The target is a DNA-binding helix-turn-helix protein from Monoglobus pectinilyticus.

Target sequence: MNLIKVNIGKMLYSKRMELNLSQEQMAEKCCISVRQYIDLENSKRIPMLETFINITIACDMDIGVFIHNLIESGYEITDDKNARQEKK

Starting minibinder: QFHSRLSREELSEIINRKWRAFREFYLRYKAAKKAGDSAAASSLVREYARQNGGAFSTASASIAAADDDDDDDDDDGDSLLTAYLRALLRLL

Co-folded model of the target and the binder:
């Protein structure tokens, strides 16, 4: 499992629960399709950079918190590896 | 060891500041590319790299080389998002 995908899904889910919105309402807020939103929340895809930026603006996401959670989930940055494939 | 660690709040503020600068740069870069203004796009990349240096310089160069790549959403591919997140994490 790619830890970036996992943590993006968690971030979206947590914000949606905070706002008390349906997935359809979140998708409208983020200006993406409902299918795309569901894929992101279920950690199926890494979003395009522009899509991620627009989501963070639309939902006023705290990227500092996201980065901290990514680190706590075990993501490694010092060896420049793709974390979803080089766990050992 | 007088500055070996910053508080979580201090690190979060630095991360959010860097993120806001990067997203402003990226959105302006995409707008210039969409308008066909290659000179403005190149100038934005150079300015961002100069102001941020190091790992962010590499990430901005990757953005310029990618030139509107649509395959960022594949299962195995590292995306521009991934490249930037790695650069951001190197600040920590």
């Amino acid at each position: 499992m790619n830890l970036i995908k996992v943590n993006i899904g968690k971030m979206l889910y947590s914000k949606r629960m905070e706002l008390n919105l349906s997935q359809e309402q979140m998708a409208e807020k983020c200006c993406i399709s409902v299918r795309q939103y569901i894929d992101l929340e279920n950690s199926k895809r890494i979003p395009m950079l522009e899509t991620f930026i627009n989501i963070t603006i639309a939902c006023d996401m705290d990227i500092g918190v996201f980065i901290h959670n990514l680190i706590e989930s075990g993501y490694e940055i010092t060896d420049d590896k793709n974390a979803r494939q080089e766990k050992k | 060891q007088f500055h070996s660690r910053l508080s979580r709040e201090e690190l979060s503020e630095i991360i959010n500041r860097k993120w806001r600068a990067f997203r402003e740069f990226y959105l302006r870069y995409k707008a210039a590319k969409k308008a066909g203004d290659s000179a403005a796009a190149s100038s934005l990349v150079r300015e961002y790299a100069r102001q941020n240096g190091g790992a962010f310089s590499t990430a901005s160069a990757s953005i310029a080389a990618a030139d509107d790549d649509d395959d960022d959403d594949d299962d195995d591919g590292d995306s521009l998002l991934t490249a930037y997140l790695r650069a951001l994490l190197r600040l920590l």

All structures and binding outcomes here were predicted computationally, not measured.

## Variant 1: F22K/L27I

In the binder's first helix, F22 rested against target L49 and L27 against target I53. Compared with the running best, still the starting design, the variant was predicted to bind more weakly. K22 only grazed target L49 and I53, I27 shifted to target I57, and binder R23 and Y26 each lost some packing. A charged lysine probably covered this hydrophobic patch poorly, though the two mutations were not separated.

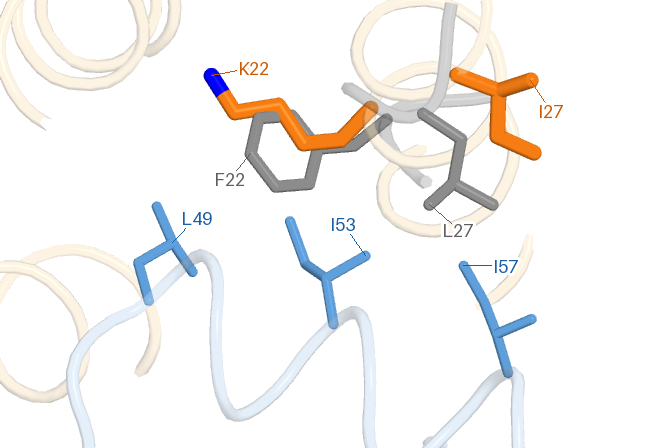
F22K and L27I near target L49, I53 and I57, with the old binder overlaid on the new pose (old side chains gray, new ones orange, target residues blue). Here and below, any dashes link polar atoms that lie close in one sampled model; the text counts only contacts that most of the models share.

## Variant 2: L27V/D78Y/L89Y

Binder L27 touched target I53, loop residue D78 had no stable partner, and L89 in helix 4 lay against target I71, Y75 and I77. In the modelled complex, the variant was predicted to bind less favorably than the running best. V27 lost contact, Y78 merely brushed target A83, and Y89 kept target I71 and I77 but not Y75. Valine may have been too short to reach from position 27.

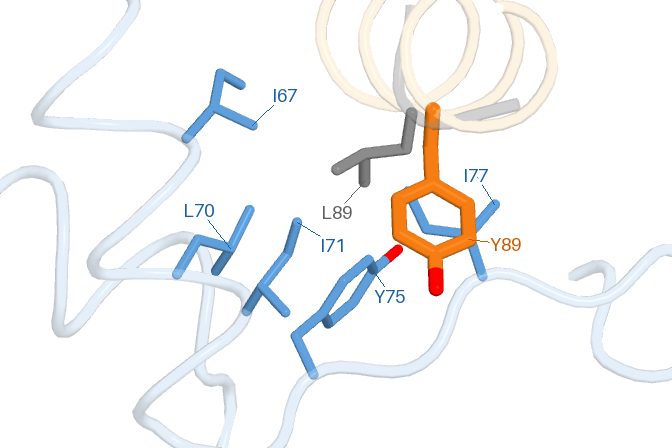
L89Y beside target I67, L70, I71, Y75 and I77.

## Variant 3: D76Q/T82Y/L89Y

Binder D76 skimmed target R84, T82 sat on target I4, and L89 covered target I71, Y75 and I77. Predicted affinity declined. Q76 had no lasting contact, but both tyrosines kept the old partners, and Y89 added a hydrogen bond to the backbone of target Y75. These contacts do not explain the decline.

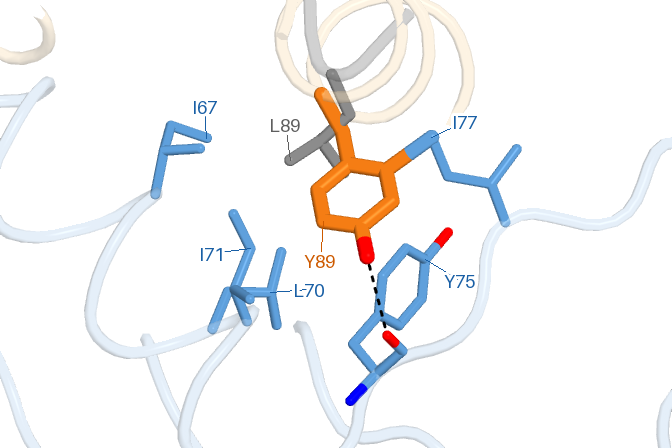
L89Y with target I67, L70, I71, Y75 and I77 around it.

## Variant 4: I15G/L89M/L92F

Binder I15, in helix 1, packed against target I63, G64 and I67. L89 met target I71, Y75 and I77, while the terminal L92 lightly touched target I67 and I71. The prediction was a loss of affinity. M89 kept its partners, and both it and F92 packed against target I67, but G15 hardly reached the target. Glycine removes the side chain and tends to destabilize helices, making it the likeliest cause.

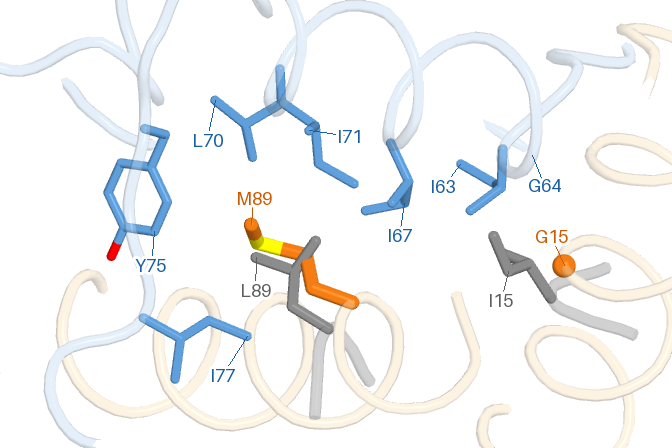
I15G and L89M among target I63, G64, I67, I71, Y75 and I77.

## Variant 5: N16Y/L27K/D75Y

Binder N16 hydrogen-bonded to target D62 and the backbone of I63 and G64. L27 touched target I53, and binder D75 had no regular partner. This variant was predicted to bind far more weakly than the running best. No reliable pose emerged, so there were no new contacts to read. Tyrosine plausibly could not fit where the small asparagine amide met the target backbone, and lysine may have suited the hydrophobic surface poorly.

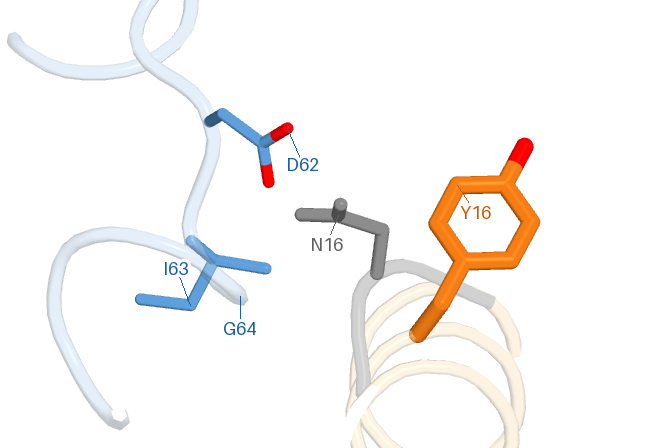
N16Y next to target D62, I63 and G64.

## Variant 6: I15V/L81F

Binder I15 contacted target I63, G64 and I67, and L81 in helix 4 nestled among target I46, P47, L49 and F52. The modelled complex was less favorable than that of the running best. V15 retained its partners, while F81 gained target I8 and lost P47. The rigid ring may have fitted this pocket less well than leucine, although the smaller valine could also have contributed.

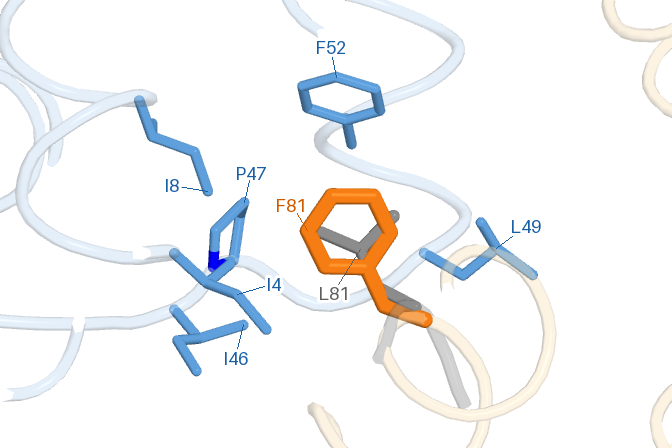
L81F among target I4, I8, I46, P47, L49 and F52.

## Variant 7: D73L/L81H

Binder D73, in the acidic loop, formed a salt bridge with target R45, and L81 occupied the pocket by target L49 and F52. Computed affinity fell. L73 traded the salt bridge for contact with target M48. H81 touched target I46 and M48 and hydrogen-bonded to the P47 backbone, but left L49 and F52. Binder T82 also lost target I4, and L85 lost target F66. The new hydrogen bond apparently did not repay the lost hydrophobic packing.

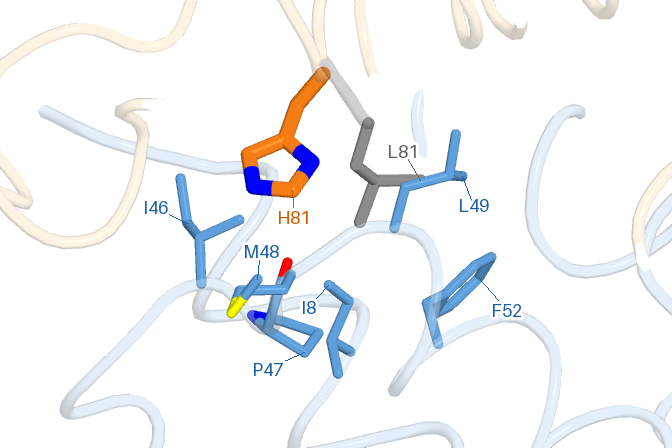
L81H near target I46, P47, M48, L49 and F52.

## Variant 8: W19F/S79N

Binder W19, in helix 1, lay against target F52, I53 and I63, while loop residue S79 just brushed target I46. The prediction was a gain in affinity, and this variant became the running best, carrying both mutations forward. F19 kept the tryptophan's partners and added target T56, to which binder R23 now hydrogen-bonded. N79 made a hydrogen bond to the backbone of target P47. The smaller ring may have seated better, and the asparagine may have anchored the loop, but neither was tested alone.

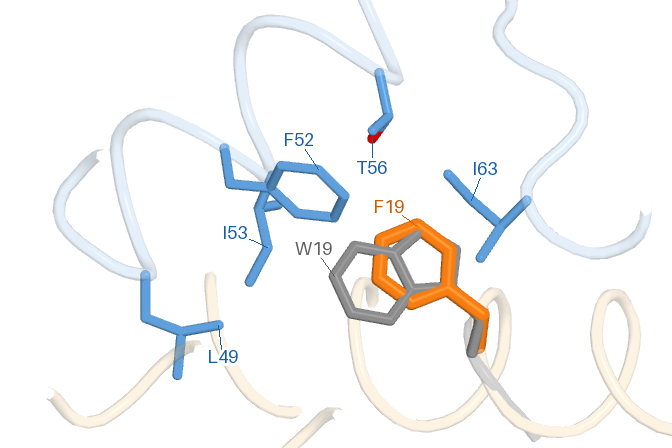
W19F among target L49, F52, I53, T56 and I63.

## Variant 9: Q1R/D74E/L81M

Binder Q1 had no stable contact, D74 grazed target I46, and L81 now touched target P47, L49 and F52. Against the new running best, predicted binding was much weaker. R1 stayed free, E74 remained marginal, and M81 exchanged target P47 for I46. Binder R8 and R23 lost hydrogen bonds to target H68 and T56, although new contacts appeared, including a salt bridge from binder K30 to target E50. Flexible methionine may have held the pocket less firmly, but the size of the drop is hard to explain.

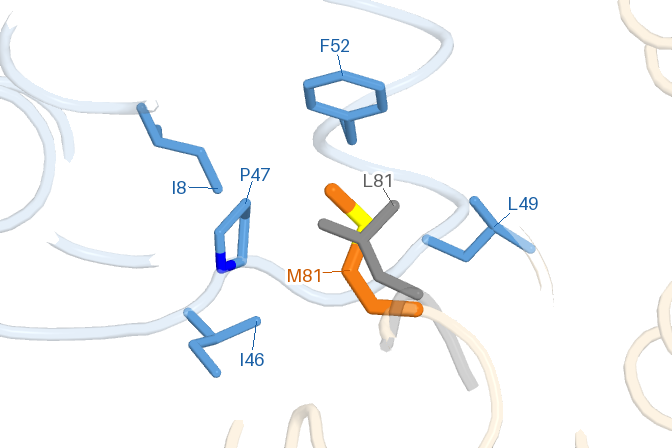
L81M near target I8, I46, P47, L49 and F52.

## Variant 10: I15M/Y26N/R86N

Binder I15 met target I63, G64 and I67, Y26 spanned target L49, E50 and I53, and R86 hydrogen-bonded to target Y75. The variant was predicted to bind far less favorably than the running best. N86 preserved that hydrogen bond, but M15 kept only target G64, and N26 scarcely touched target E50. Binder N16 also lost its bond to the target G64 backbone. Losing hydrophobic coverage at two places on helix 1 was the probable cost.

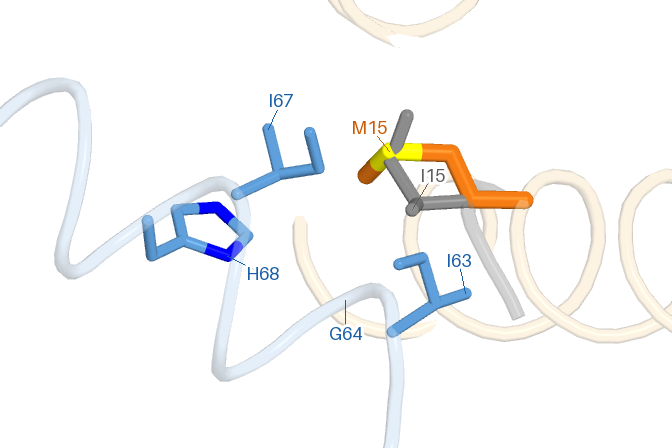
I15M beside target I63, G64, I67 and H68.

## Variant 11: R8H/N16I

Binder R8 packed against target H68 and hydrogen-bonded to it, while N16 bonded to target D62 and the backbone of I63 and G64. Predicted affinity dropped sharply. H8 still touched target H68, and I16 touched target I63 and G64, but their hydrogen bonds were gone. An isoleucine side chain cannot satisfy backbone polar groups, so covering them with it was probably costly.

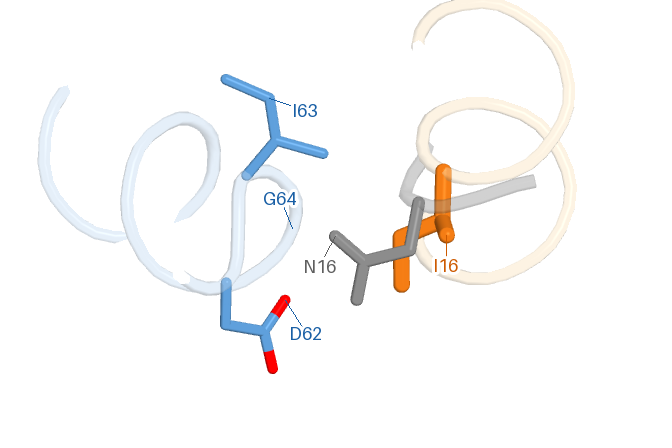
N16I next to target D62, I63 and G64.

## Variant 12: I15T/Y29F/L85I

Binder I15 sat against target I63, G64 and I67, Y29 had no persistent target contact, and L85 in helix 4 touched target I4 and F66. The computed result was an affinity gain, so this variant became the running best with all three mutations kept. T15 and I85 had the same partners as before, F29 stayed off the target, and binder N16 lost its hydrogen bond to target D62. The contacts offer no clear explanation. Threonine keeps isoleucine's beta-branched shape, but so did valine in variant 6, so branching alone cannot account for the gain.

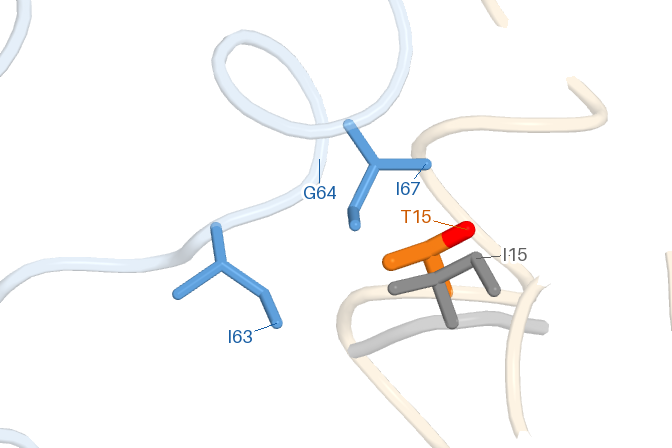
I15T beside target I63, G64 and I67.

## Variant 13: N16H/R23Y/R90H

Binder N16 bonded to the backbone of target I63 and G64. R23 lay across target I53 and I57 and hydrogen-bonded to T56 and the M61 backbone, while R90 touched target I77. The variant was predicted to bind far more weakly than the running best. It gave no trustworthy pose. Histidine may have disrupted the backbone bonds at position 16, and tyrosine probably could not reproduce arginine's mix of a flexible nonpolar stem and a hydrogen-bonding tip.

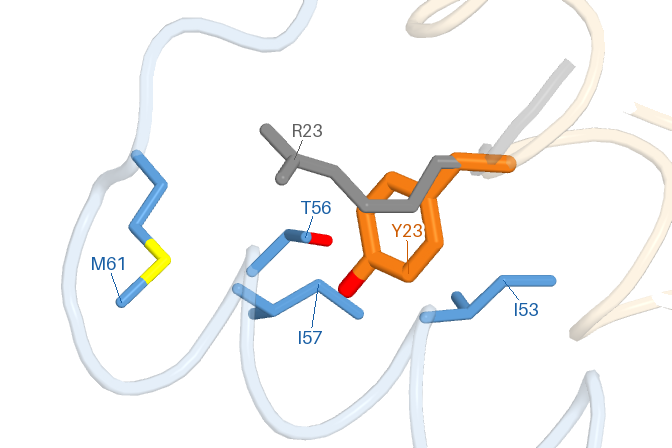
R23Y near target I53, T56, I57 and M61.

## Variant 14: R20S/D72E/D73P

Binder R20 and D73 formed salt bridges with target D62 and R45, respectively, and D72 skimmed target R45, I46 and M48. The variant was computed to bind about as favorably as the running best, which stayed in place. None of the new residues held a target contact, but binder N16 regained its hydrogen bond to target D62, and binder D67 and T82 picked up packing. The salt bridges seemed dispensable, perhaps because water competes for surface charges or because the new contacts compensated.

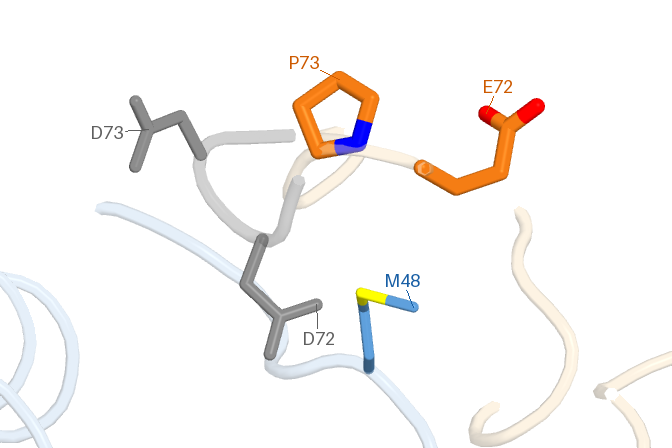
D72E and D73P near target M48, with the old binder overlaid on the new pose.

## Variant 15: R8N/D72E/L80M

Binder R8 leaned on target H68, D72 lightly touched the target loop around R45, and L80 packed against target L49. Predicted affinity held roughly steady, and the running best was unchanged. N8 and M80 kept the old partners, while E72 made no stable contact. Positions 8 and 80 apparently tolerated different side chains that preserved the packing.

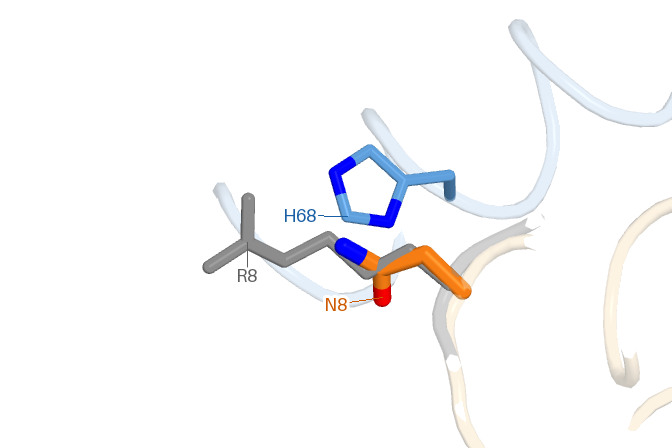
R8N beside target H68.

## Variant 16: R8Y/F19L/D75F

Binder R8 touched target H68, F19 contacted target F52, I53, T56 and I63, and D75 grazed target N2. The prediction was a large loss of affinity. Y8 added target V65 and F75 had no lasting partner, while L19 retained only target I63. Binder N16 and R23 lost hydrogen bonds to the target G64 backbone and T56. Leucine probably left unfilled a site that both aromatic residues had covered.

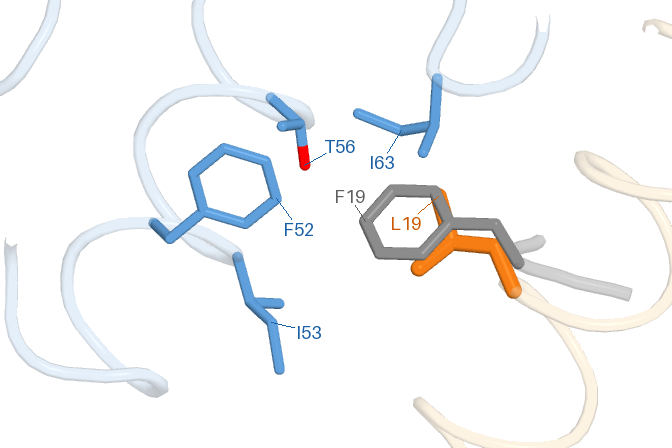
F19L among target F52, I53, T56 and I63.

## The best design and what the target wants

The best design overall was variant 12, carrying I15T/W19F/Y29F/S79N/L85I. It had a confidently modelled interface and was predicted to bind better than the starting design.

Its sequence: QFHSRLSREELSEITNRKFRAFREFYLRFKAAKKAGDSAAASSLVREYARQNGGAFSTASASIAAADDDDDDDDDDGDNLLTAYIRALLRLL

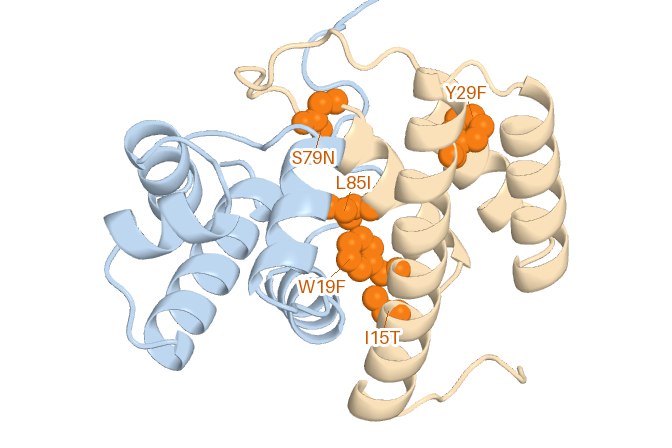
The whole final complex, with the target pale blue, the binder pale orange and side chains that differ from the start as orange spheres.

The predictions favor two binder helices covering a largely hydrophobic target surface, supported by hydrogen bonds to the target backbone. Mutations always came in groups, so the preferences at individual positions are inferences.

On binder helix 1, they favor an aromatic at 19, with phenylalanine in the best design, against target F52, I53, T56 and I63. F22, Y26 and L27 extend the coverage across target L49, I53 and I57. Position 16 appears to need asparagine for the target I63 and G64 backbone, and R23 supplies both packing and hydrogen bonds. Position 15 suits a compact side chain such as threonine that still reaches target I63, G64 and I67.

On binder helix 4, they favor leucine at 81 by target P47, L49 and F52, a branched aliphatic at 85 against target I4 and F66, and leucine at 89 against target I71, Y75 and I77. Just before that helix, N79 can bond to the target P47 backbone. Binder positions 8 and 80 and the salt bridges from 20 and 73 look more forgiving.

The predictions argue against replacing binder N16 or L81, using glycine or methionine at 15, dropping the ring at 19, or putting lysine or asparagine into the hydrophobic stretch at 22, 26 and 27.